Designing a minibinder for a DjlA N-terminal domain-containing protein

The binder covers a helical surface where leucine, isoleucine, valine and phenylalanine side chains lie among polar and acidic ones. This surface belongs to the target, a co-chaperone DjlA N-terminal domain-containing protein from Gammaproteobacteria. The 86-residue minibinder meets it with its third and fourth helices and the loop between them.

Target sequence: MTIDDLIDEVIDFASGKHEKCMVIMINCITLISDKVPEVGERALEVAVKFWIEESADSTALDKARVQCWDYLNAYSASTNIKDAKYCALRAVICVLYADFKGEDTDETLEFFMKMFELIYKDTDKMINELLLIIEGFKTQIN

Starting binder: MTLDELQEKLQEIMDEDGYDVEDVADLIEEYADENVSDEHRESVDQYIDLLRNVAEKNKGKNFKVLIHHPVSVVVAGLIKLLKKLQ

Folding the sequences together gives this model.
Amino acid sequence: MTIDDLIDEVIDFASGKHEKCMVIMINCITLISDKVPEVGERALEVAVKFWIEESADSTALDKARVQCWDYLNAYSASTNIKDAKYCALRAVICVLYADFKGEDTDETLEFFMKMFELIYKDTDKMINELLLIIEGFKTQIN
Amino acid sequence: MTLDELQEKLQEIMDEDGYDVEDVADLIEEYADENVSDEHRESVDQYIDLLRNVAEKNKGKNFKVLIHHPVSVVVAGLIKLLKKLQ
């Protein structure tokens, strides 16, 4: 199984629903949460409130996203693109867009998976762990 | 222990606010030691290892909903596997 196969599995399960993709990605982030800086941890709490608990609004999500981008810009993270902390924060940013069009979902998933690949180094381990989360969602019929 | 008993005990653990994910993994491992053949054990071990990885990656984290949602997802997948292996 390849990373492209994982992306196809998520897209097929989500049936083009942006919010389902966001919930799946939030669950996957638990596998890299030890790499996430404090600003990203706060953003994840907002993302959970928005996507899972439905107790926050898009304004809170937008503010969290801006704070994450401000962090990356302040540390000139573009010159250190493979640093696991910055990769993890960029993966968090993927779940901080409330109103992405359906056509952007594939690109977001590709970028998200690339951030995981840079963190894991071992692509087979990455694929296996992510697949178990995705299969669990299929069992629950979210 | 039976599969029904495993499910009940897992639900009891997971109903506690602030439950320990390692307790979930430990209970599943206990069930697997008694009930899962060597032939199928590796497939069950993948779930146990994932649960322990989630617990370790999130040690000391304050956002319980983030941690417990993927645990419930993974446990649901595991229970489906165990039902197929009966």
């Amino acid at each position: 199984m390849t990373i492209d196969d994982l992306i196809d599995e998520v897209i097929d399960f989500a049936s083009g629903k942006h919010e389902k993709c966001m919930v799946i990605m939030i669950n996957c982030i638990t596998l890299i949460s030890d790499k996430v800086p404090e600003v990203g941890e706060r953003a994840l709490e907002v993302a959970v409130k928005f996507w899972i608990e439905e107790s926050a609004d898009s304004t809170a999500l937008d503010k969290a996203r801006v704070q994450c981008w401000d962090y990356l810009n302040a540390y000139s993270a573009s010159t250190n693109i493979k640093d696991a902390k910055y990769c993890a924060l960029r993966a968090v940013i993927c779940v901080l867009y409330a109103d992405f069009k359906g056509e952007d979902t594939d690109e977001t998933l590709e970028f998200f998976m690339k951030m995981f690949e840079l963190i894991y180094k071992d692509t087979d381990k990455m694929i296996n762990e992510l697949l178990l989360i995705i299969e669990g969602f299929k069992t629950q019929i979210n | 222990m039976t599969l029904d008993e495993l499910q009940e005990k897992l639900q009891e653990i997971m109903d506690e606010d602030g439950y320990d994910v390692e307790d979930v993994a430990d209970l599943i491992e206990e069930y697997a030691d008694e009930n899962v053949s060597d032939e199928h054990r590796e497939s069950v071990d993948q779930y146990i290892d994932l649960l322990r990885n989630v617990a370790e990656k999130n040690k000391g984290k304050n956002f319980k909903v983030l941690i417990h949602h993927p645990v419930s997802v993974v446990v649901a997948g595991l229970i489906k596997l165990l039902k197929k292996l009966q």

Nothing here was measured: all structures and effects on binding are a model's predictions. Each trial makes mutations in the baseline, the best binder so far.

Trial 1. What happens with Phe63His in the binder's loop and His69Trp in helix 4? Prediction: The pair is strongly disfavored by the calculation. In the baseline, Phe63 rests against target Glu41, while His69 hydrogen-bonds to target Asn27 and contacts Ile52 and Phe137. Tryptophan may be too large for that site, but the variant cannot be placed reliably, and neither mutation can be blamed alone.

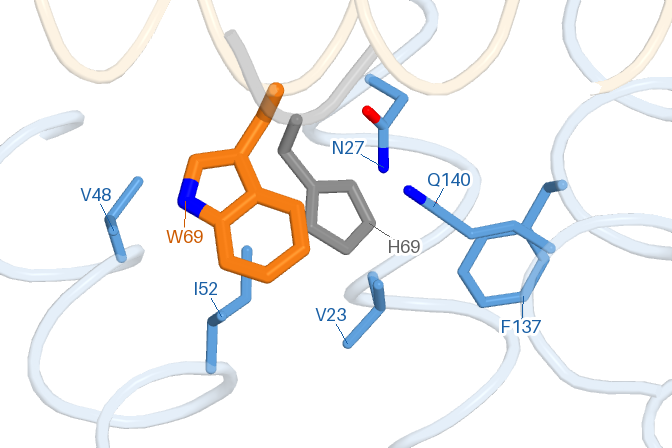
His69Trp near target Asn27, Ile52 and Phe137, with the old side chain gray, the new one orange and target residues blue. Dashes in these pictures mark polar contacts in a single prediction; only those that persist from model to model count as bonds in the text.

Trial 2. How does the binder fare with Tyr19Phe in a loop and Asn53Asp in helix 3? Prediction: The modelled interaction gets stronger, and both mutations enter the baseline. Position 19 has no lasting target contact either way. Position 53 trades a hydrogen bond to target Glu129 for a like charge beside it, which hardly explains the gain. New hydrogen bonds from binder Lys57 to target Tyr120 and binder Asn58 to target Thr30 may contribute.

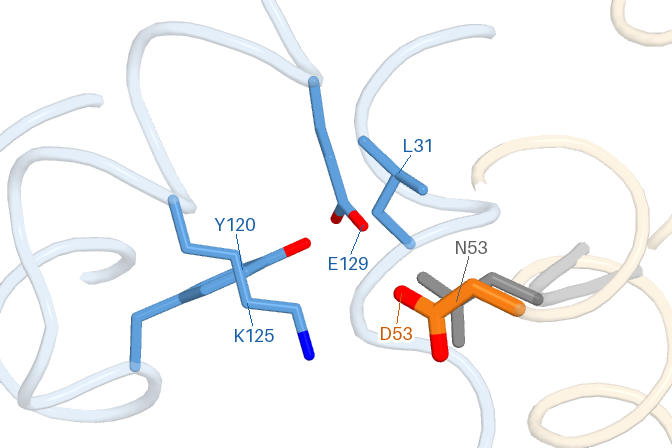
Asn53Asp with target Leu31, Tyr120, Lys125 and Glu129.

Trial 3. What does Val54Trp do in helix 3? Prediction: It is predicted to weaken binding greatly. Valine only grazes target Thr30 and Leu31, whereas tryptophan lies against both and hydrogen-bonds to Thr30. However, binder Lys57 and Asn58 lose hydrogen bonds, suggesting that the large ring disturbs its neighbors.

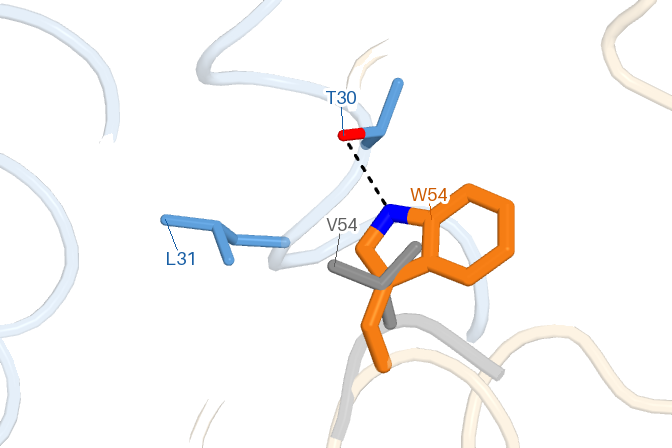
Val54Trp with target Thr30 and Leu31.

Trial 4. What follows from His40Asp in helix 3 and Gly77Phe in helix 4? Prediction: This variant is expected to be a much weaker binder. Position 40 stays out of the interface. Phe77 covers target Gly136 and Thr139, which glycine scarcely reaches, but binder Val73 loses target Ile133. The ring may prop the helices apart.

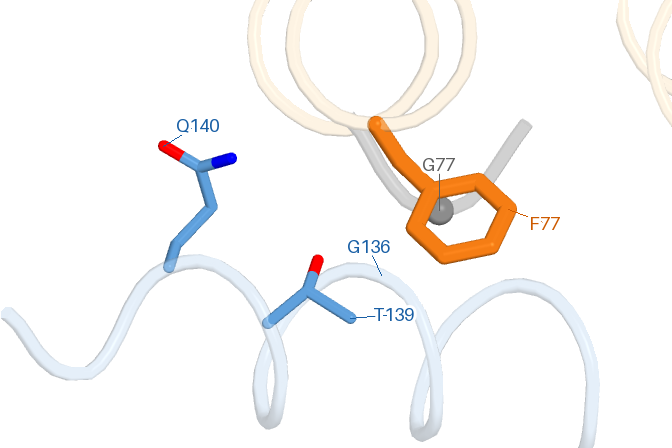
Gly77Phe with target Gly136, Thr139 and Gln140.

Trial 5. What about Gly77Leu alone? Prediction: The modelled interaction gets weaker. Leucine adds packing against target Glu135, Gly136 and Thr139, yet binder Val73 again parts from target Ile133. With position 77 isolated, it seems that bulk here costs more than its new contacts return.

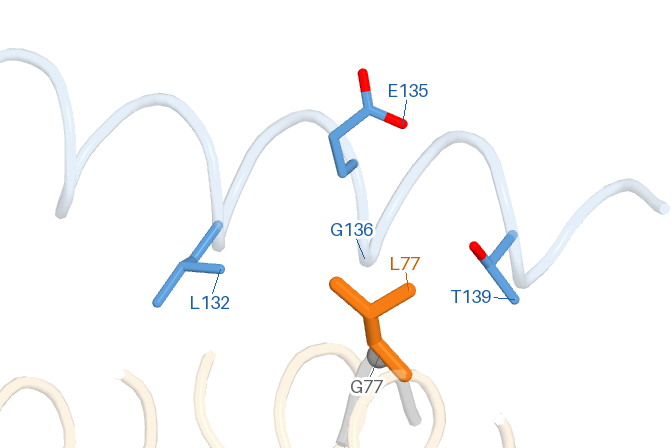
Gly77Leu with target Leu132, Glu135, Gly136 and Thr139.

Trial 6. How do Ile67Leu and Gly77Ala, both in helix 4, affect the design? Prediction: They are disfavored by the calculation. Leu67 gains contact with target Thr30, while Ala77, like glycine, only brushes target Gly136 and Thr139. Binder Val73 loses target Ile133 once more, so even a methyl group at 77 may be unwelcome, although Leu67 could share the blame.

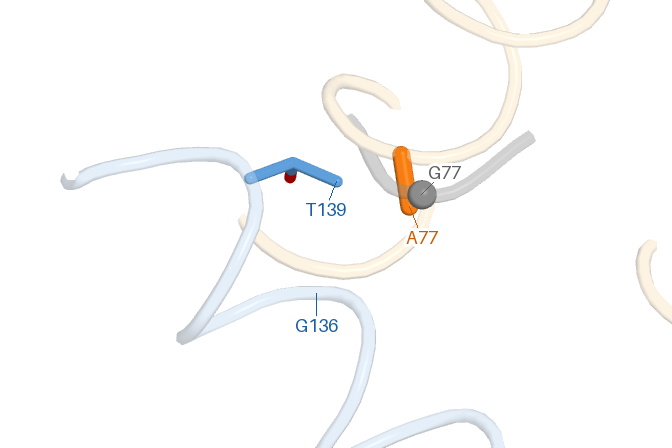
Gly77Ala with target Gly136 and Thr139.

Trial 7. What comes of Asp53Met in helix 3 with Lys61Asn in the loop? Prediction: Together they are predicted to weaken binding sharply. Methionine removes the like charge near target Glu129 but makes little contact. Asn61 gives up lysine's salt bridge to target Glu41, its hydrogen bond to the Ser33 backbone and its packing against Asp34. Losing that anchor is a plausible cause, though it is not tested separately.

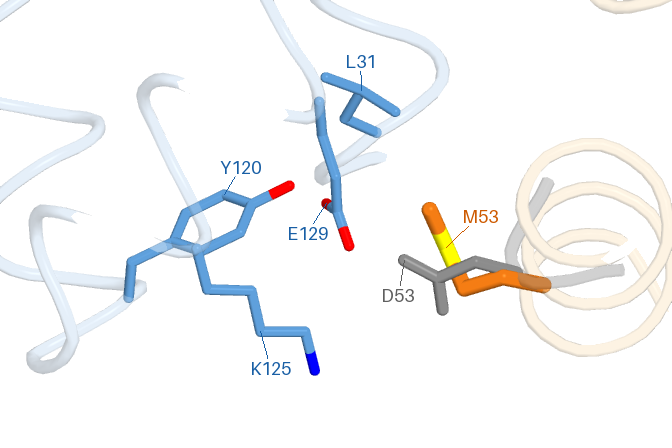
Asp53Met with target Leu31, Tyr120, Lys125 and Glu129.

Trial 8. Where do Val65Arg and Lys80Tyr in helix 4 lead? Prediction: The result is expected to be a weaker binder. Val65 has no stable contact in this baseline, while arginine forms salt bridges with target Glu45 and Glu53 but also approaches the positive Lys49. Tyr80 keeps lysine's contact with target Thr139. Repulsion and the cost of stripping water from charges may outweigh the bridges, or tyrosine may be responsible.

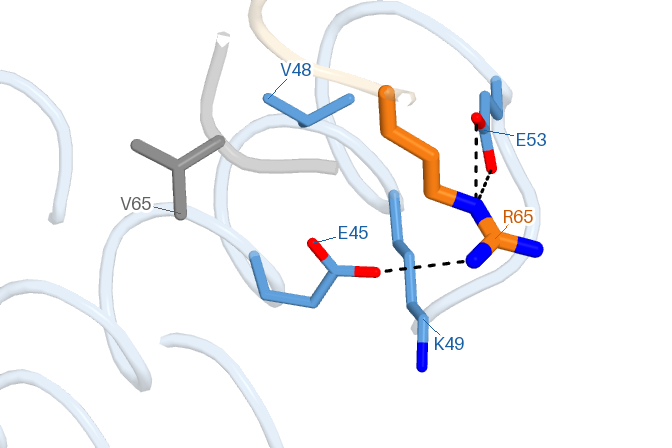
Val65Arg with target Glu45, Val48, Lys49 and Glu53, the old binder overlaid on the new pose.

Trial 9. And Val65Ala by itself? Prediction: The modelled interaction is about the same, and the baseline keeps valine. Alanine just skims target Val48 and Glu53. The hydrogen bond that binder Asn58 gained to target Thr30 disappears, as in trials 3 to 8, so its loss alone is unlikely to explain those setbacks.

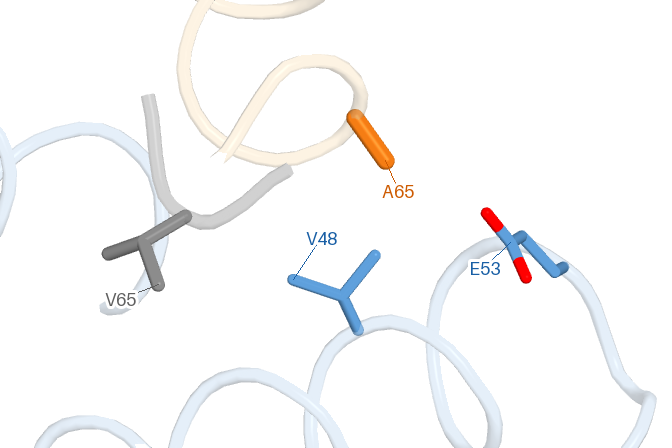
Val65Ala with target Val48 and Glu53, the old binder overlaid on the new pose.

Trial 10. What is the effect of Gln46Gly in helix 3 and Lys80Gly in helix 4? Prediction: The pair is favored by the calculation and joins the baseline. Position 46 remains at the fringe of target Leu132, and position 80 loses most of its contact with target Thr139, so the local contacts do not explain the gain. Elsewhere, binder Lys57 loses its bond to target Tyr120, while binder Asp53 gains a salt bridge to target Lys125, perhaps through a helpful shift in the pose.

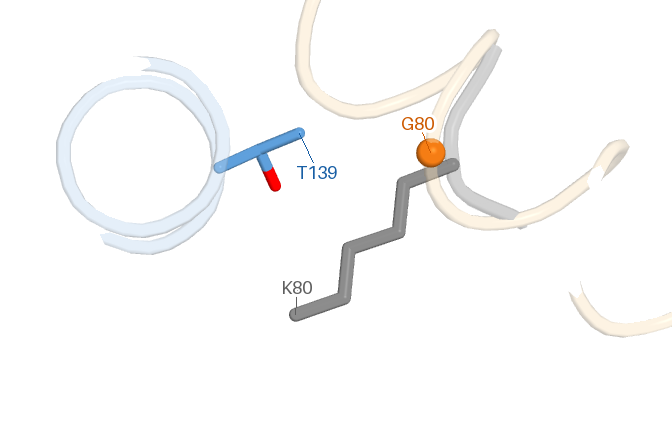
Lys80Gly with target Thr139.

Trial 11. How does the design respond to Gly46Trp and Leu50Lys in helix 3? Prediction: The modelled interaction gets far weaker. In the baseline, Gly46 hardly reaches target Leu132, while Leu50 nestles against target Leu31, Glu129 and Leu132. No dependable pose emerges for the variant. Burying a charge between leucines would probably be costly, but tryptophan's bulk could also matter.

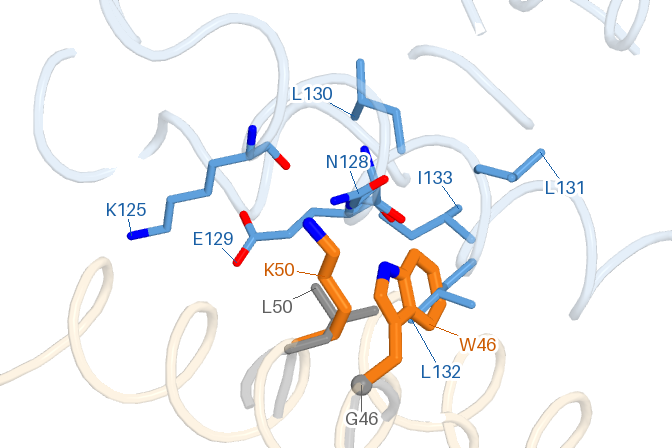
Leu50Lys and Gly46Trp with target Glu129, Leu132 and Ile133, the variant overlaid on the earlier design's pose.

Trial 12. What does Pro70Thr do in helix 4? Prediction: It is predicted to strengthen binding and is carried forward. Threonine keeps proline's packing against target Asn27 and Thr30 and adds side-chain and backbone hydrogen bonds to Asn27; proline cannot donate such bonds. Binder Val54 also settles against target Leu31, binder Phe63 reaches target Leu44, and binder Lys57 forms a salt bridge with target Asp34. The gain could come from adding threonine or from removing proline.

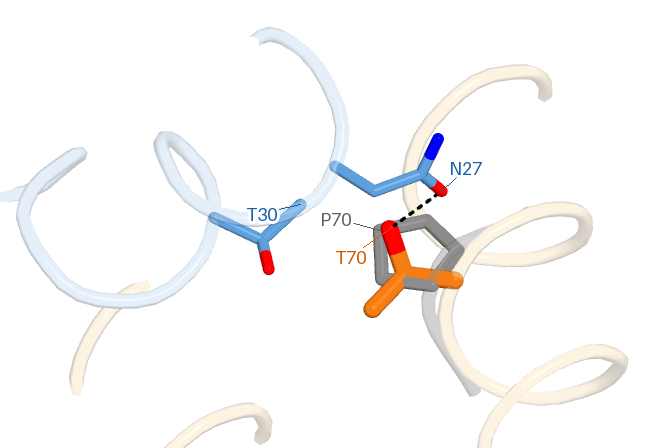
Pro70Thr with target Asn27 and Thr30.

Trial 13. What happens with Val54Ile and Lys57Glu in helix 3? Prediction: Computed binding is essentially unchanged, and neither is kept. Isoleucine contacts target Leu31 as valine does. Glu57 replaces the salt bridge to target Asp34 with a like-charge encounter but pairs with target Lys35, which may compensate.

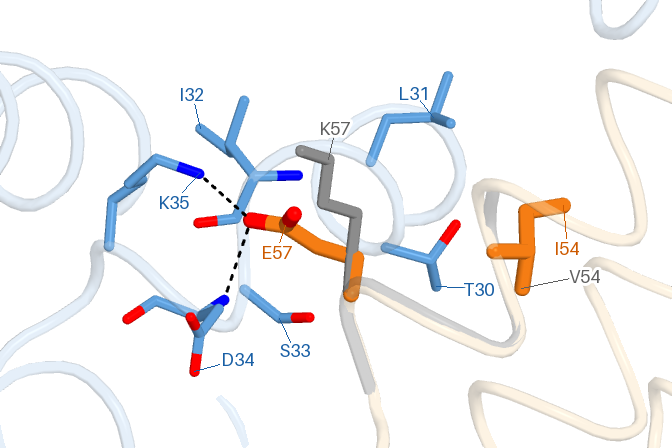
Lys57Glu and Val54Ile with target Leu31, Asp34 and Lys35.

Trial 14. How about Gly46Ala in helix 3 with Ser72Ala in helix 4? Prediction: The calculation has no clear preference, so the baseline stands. Position 46 still only grazes target Leu132, and position 72 goes from no regular contact to a faint one with target Gln140. Both seem too peripheral for such small changes to matter.

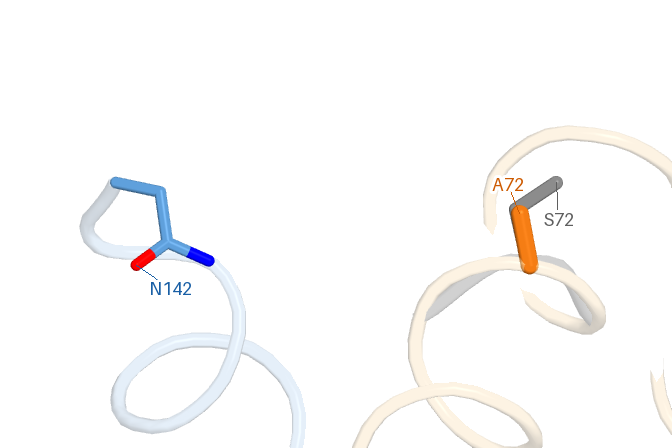
Ser72Ala with target Asn142.

Trial 15. What results from Lys57Val in helix 3 and Lys61Arg in the loop? Prediction: The variant is expected to bind about as well, and it is not adopted. The lysines' salt bridges to target Asp34 and Glu41 vanish, but Val57 lies along target Leu31 to Asp34, and Arg61 contacts target Ser33 and Asp34. Packing may substitute for charge pairing here, something Asn61 did not offer in trial 7.

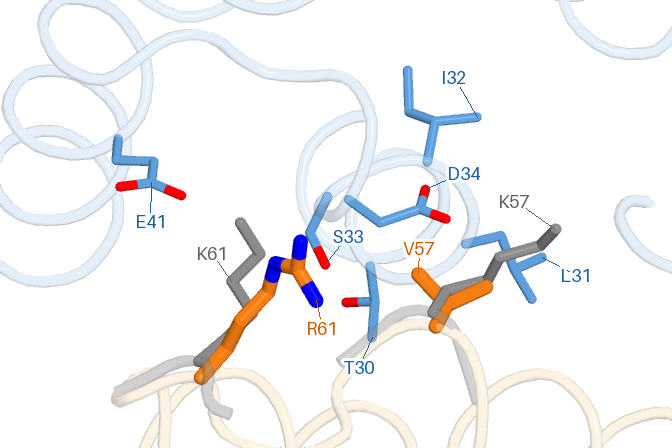
Lys57Val and Lys61Arg with target Leu31, Ser33, Asp34 and Glu41.

Trial 16. How does Val65Ser fare in helix 4? Prediction: The modelled interaction holds roughly steady, and valine stays. In this baseline, valine rests against target Val48 and Glu53; serine instead hydrogen-bonds to Glu53. Together with trial 9, this suggests that small side chains of either polarity fit.

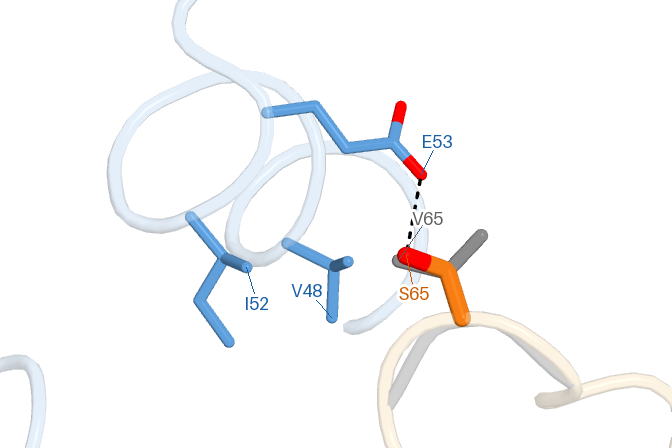
Val65Ser with target Val48, Ile52 and Glu53.

Trial 17. What do Gly46Gln in helix 3 and Thr70Leu in helix 4 bring? Prediction: Expected binding is about the same, and the baseline is retained. Gln46 remains marginal to target Leu132. Leu70 loses the side-chain hydrogen bond to target Asn27, keeps the backbone one and adds contact with target Ile133. The benefit in trial 12 may therefore owe more to replacing proline than to the hydroxyl, although leucine's extra packing could be compensating.

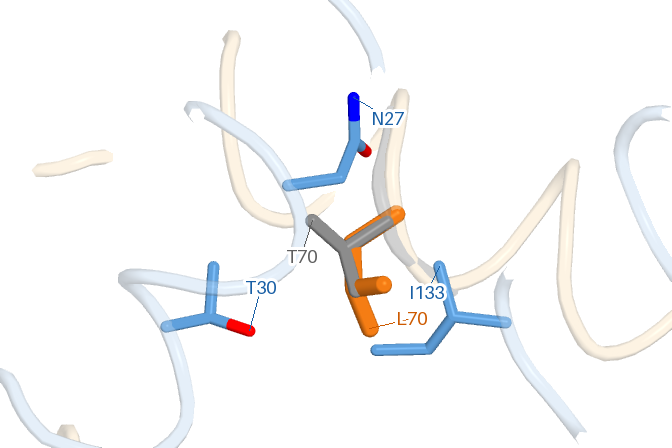
Thr70Leu with target Asn27, Thr30 and Ile133.

The best design is the baseline from trial 12, carrying Tyr19Phe, Gln46Gly, Asn53Asp, Pro70Thr and Lys80Gly. Its interface is confidently modelled, and it is expected to be a much stronger binder than the start.

Final binder: MTLDELQEKLQEIMDEDGFDVEDVADLIEEYADENVSDEHRESVDGYIDLLRDVAEKNKGKNFKVLIHHTVSVVVAGLIGLLKKLQ

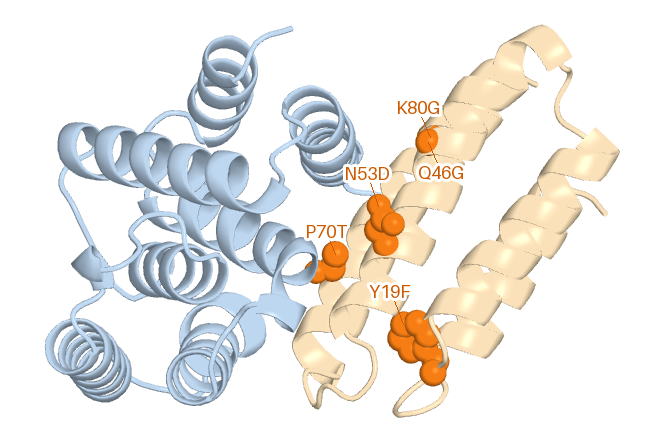
The final complex, with the target pale blue, the binder pale orange and side chains that differ from the start as orange spheres.

For this target, the predictions favor nonpolar contacts along both binder helices. In helix 3, Tyr47, Leu50 and a modest branched residue at 54 cover target Leu31 and Leu132. In helix 4, Leu66 meets target Ile26, Leu44 and Val48, and Val73 meets target Ile133, Gly136 and Phe137. The binder's loop adds Phe63 against target Leu44.

Among the polar contacts, the favored design engages target Asn27 through binder His69 and a backbone hydrogen bond from position 70, where threonine or leucine serves. Binder Asp53 pairs with target Lys125, and binder Asn58 hydrogen-bonds to target Ser33 and the Thr30 backbone. Binder position 61 appears to suit a long, positive side chain, while 57 tolerates varied chemistry and 65 accepts small residues.

The predictions disfavor tryptophan at binder position 54 and every tested variant that enlarges Gly77. Replacing Leu50, Phe63 or His69 also looks risky, as does arginine at 65, though that evidence comes only from paired mutations. A new contact appears to be of little value when it unsettles those around it.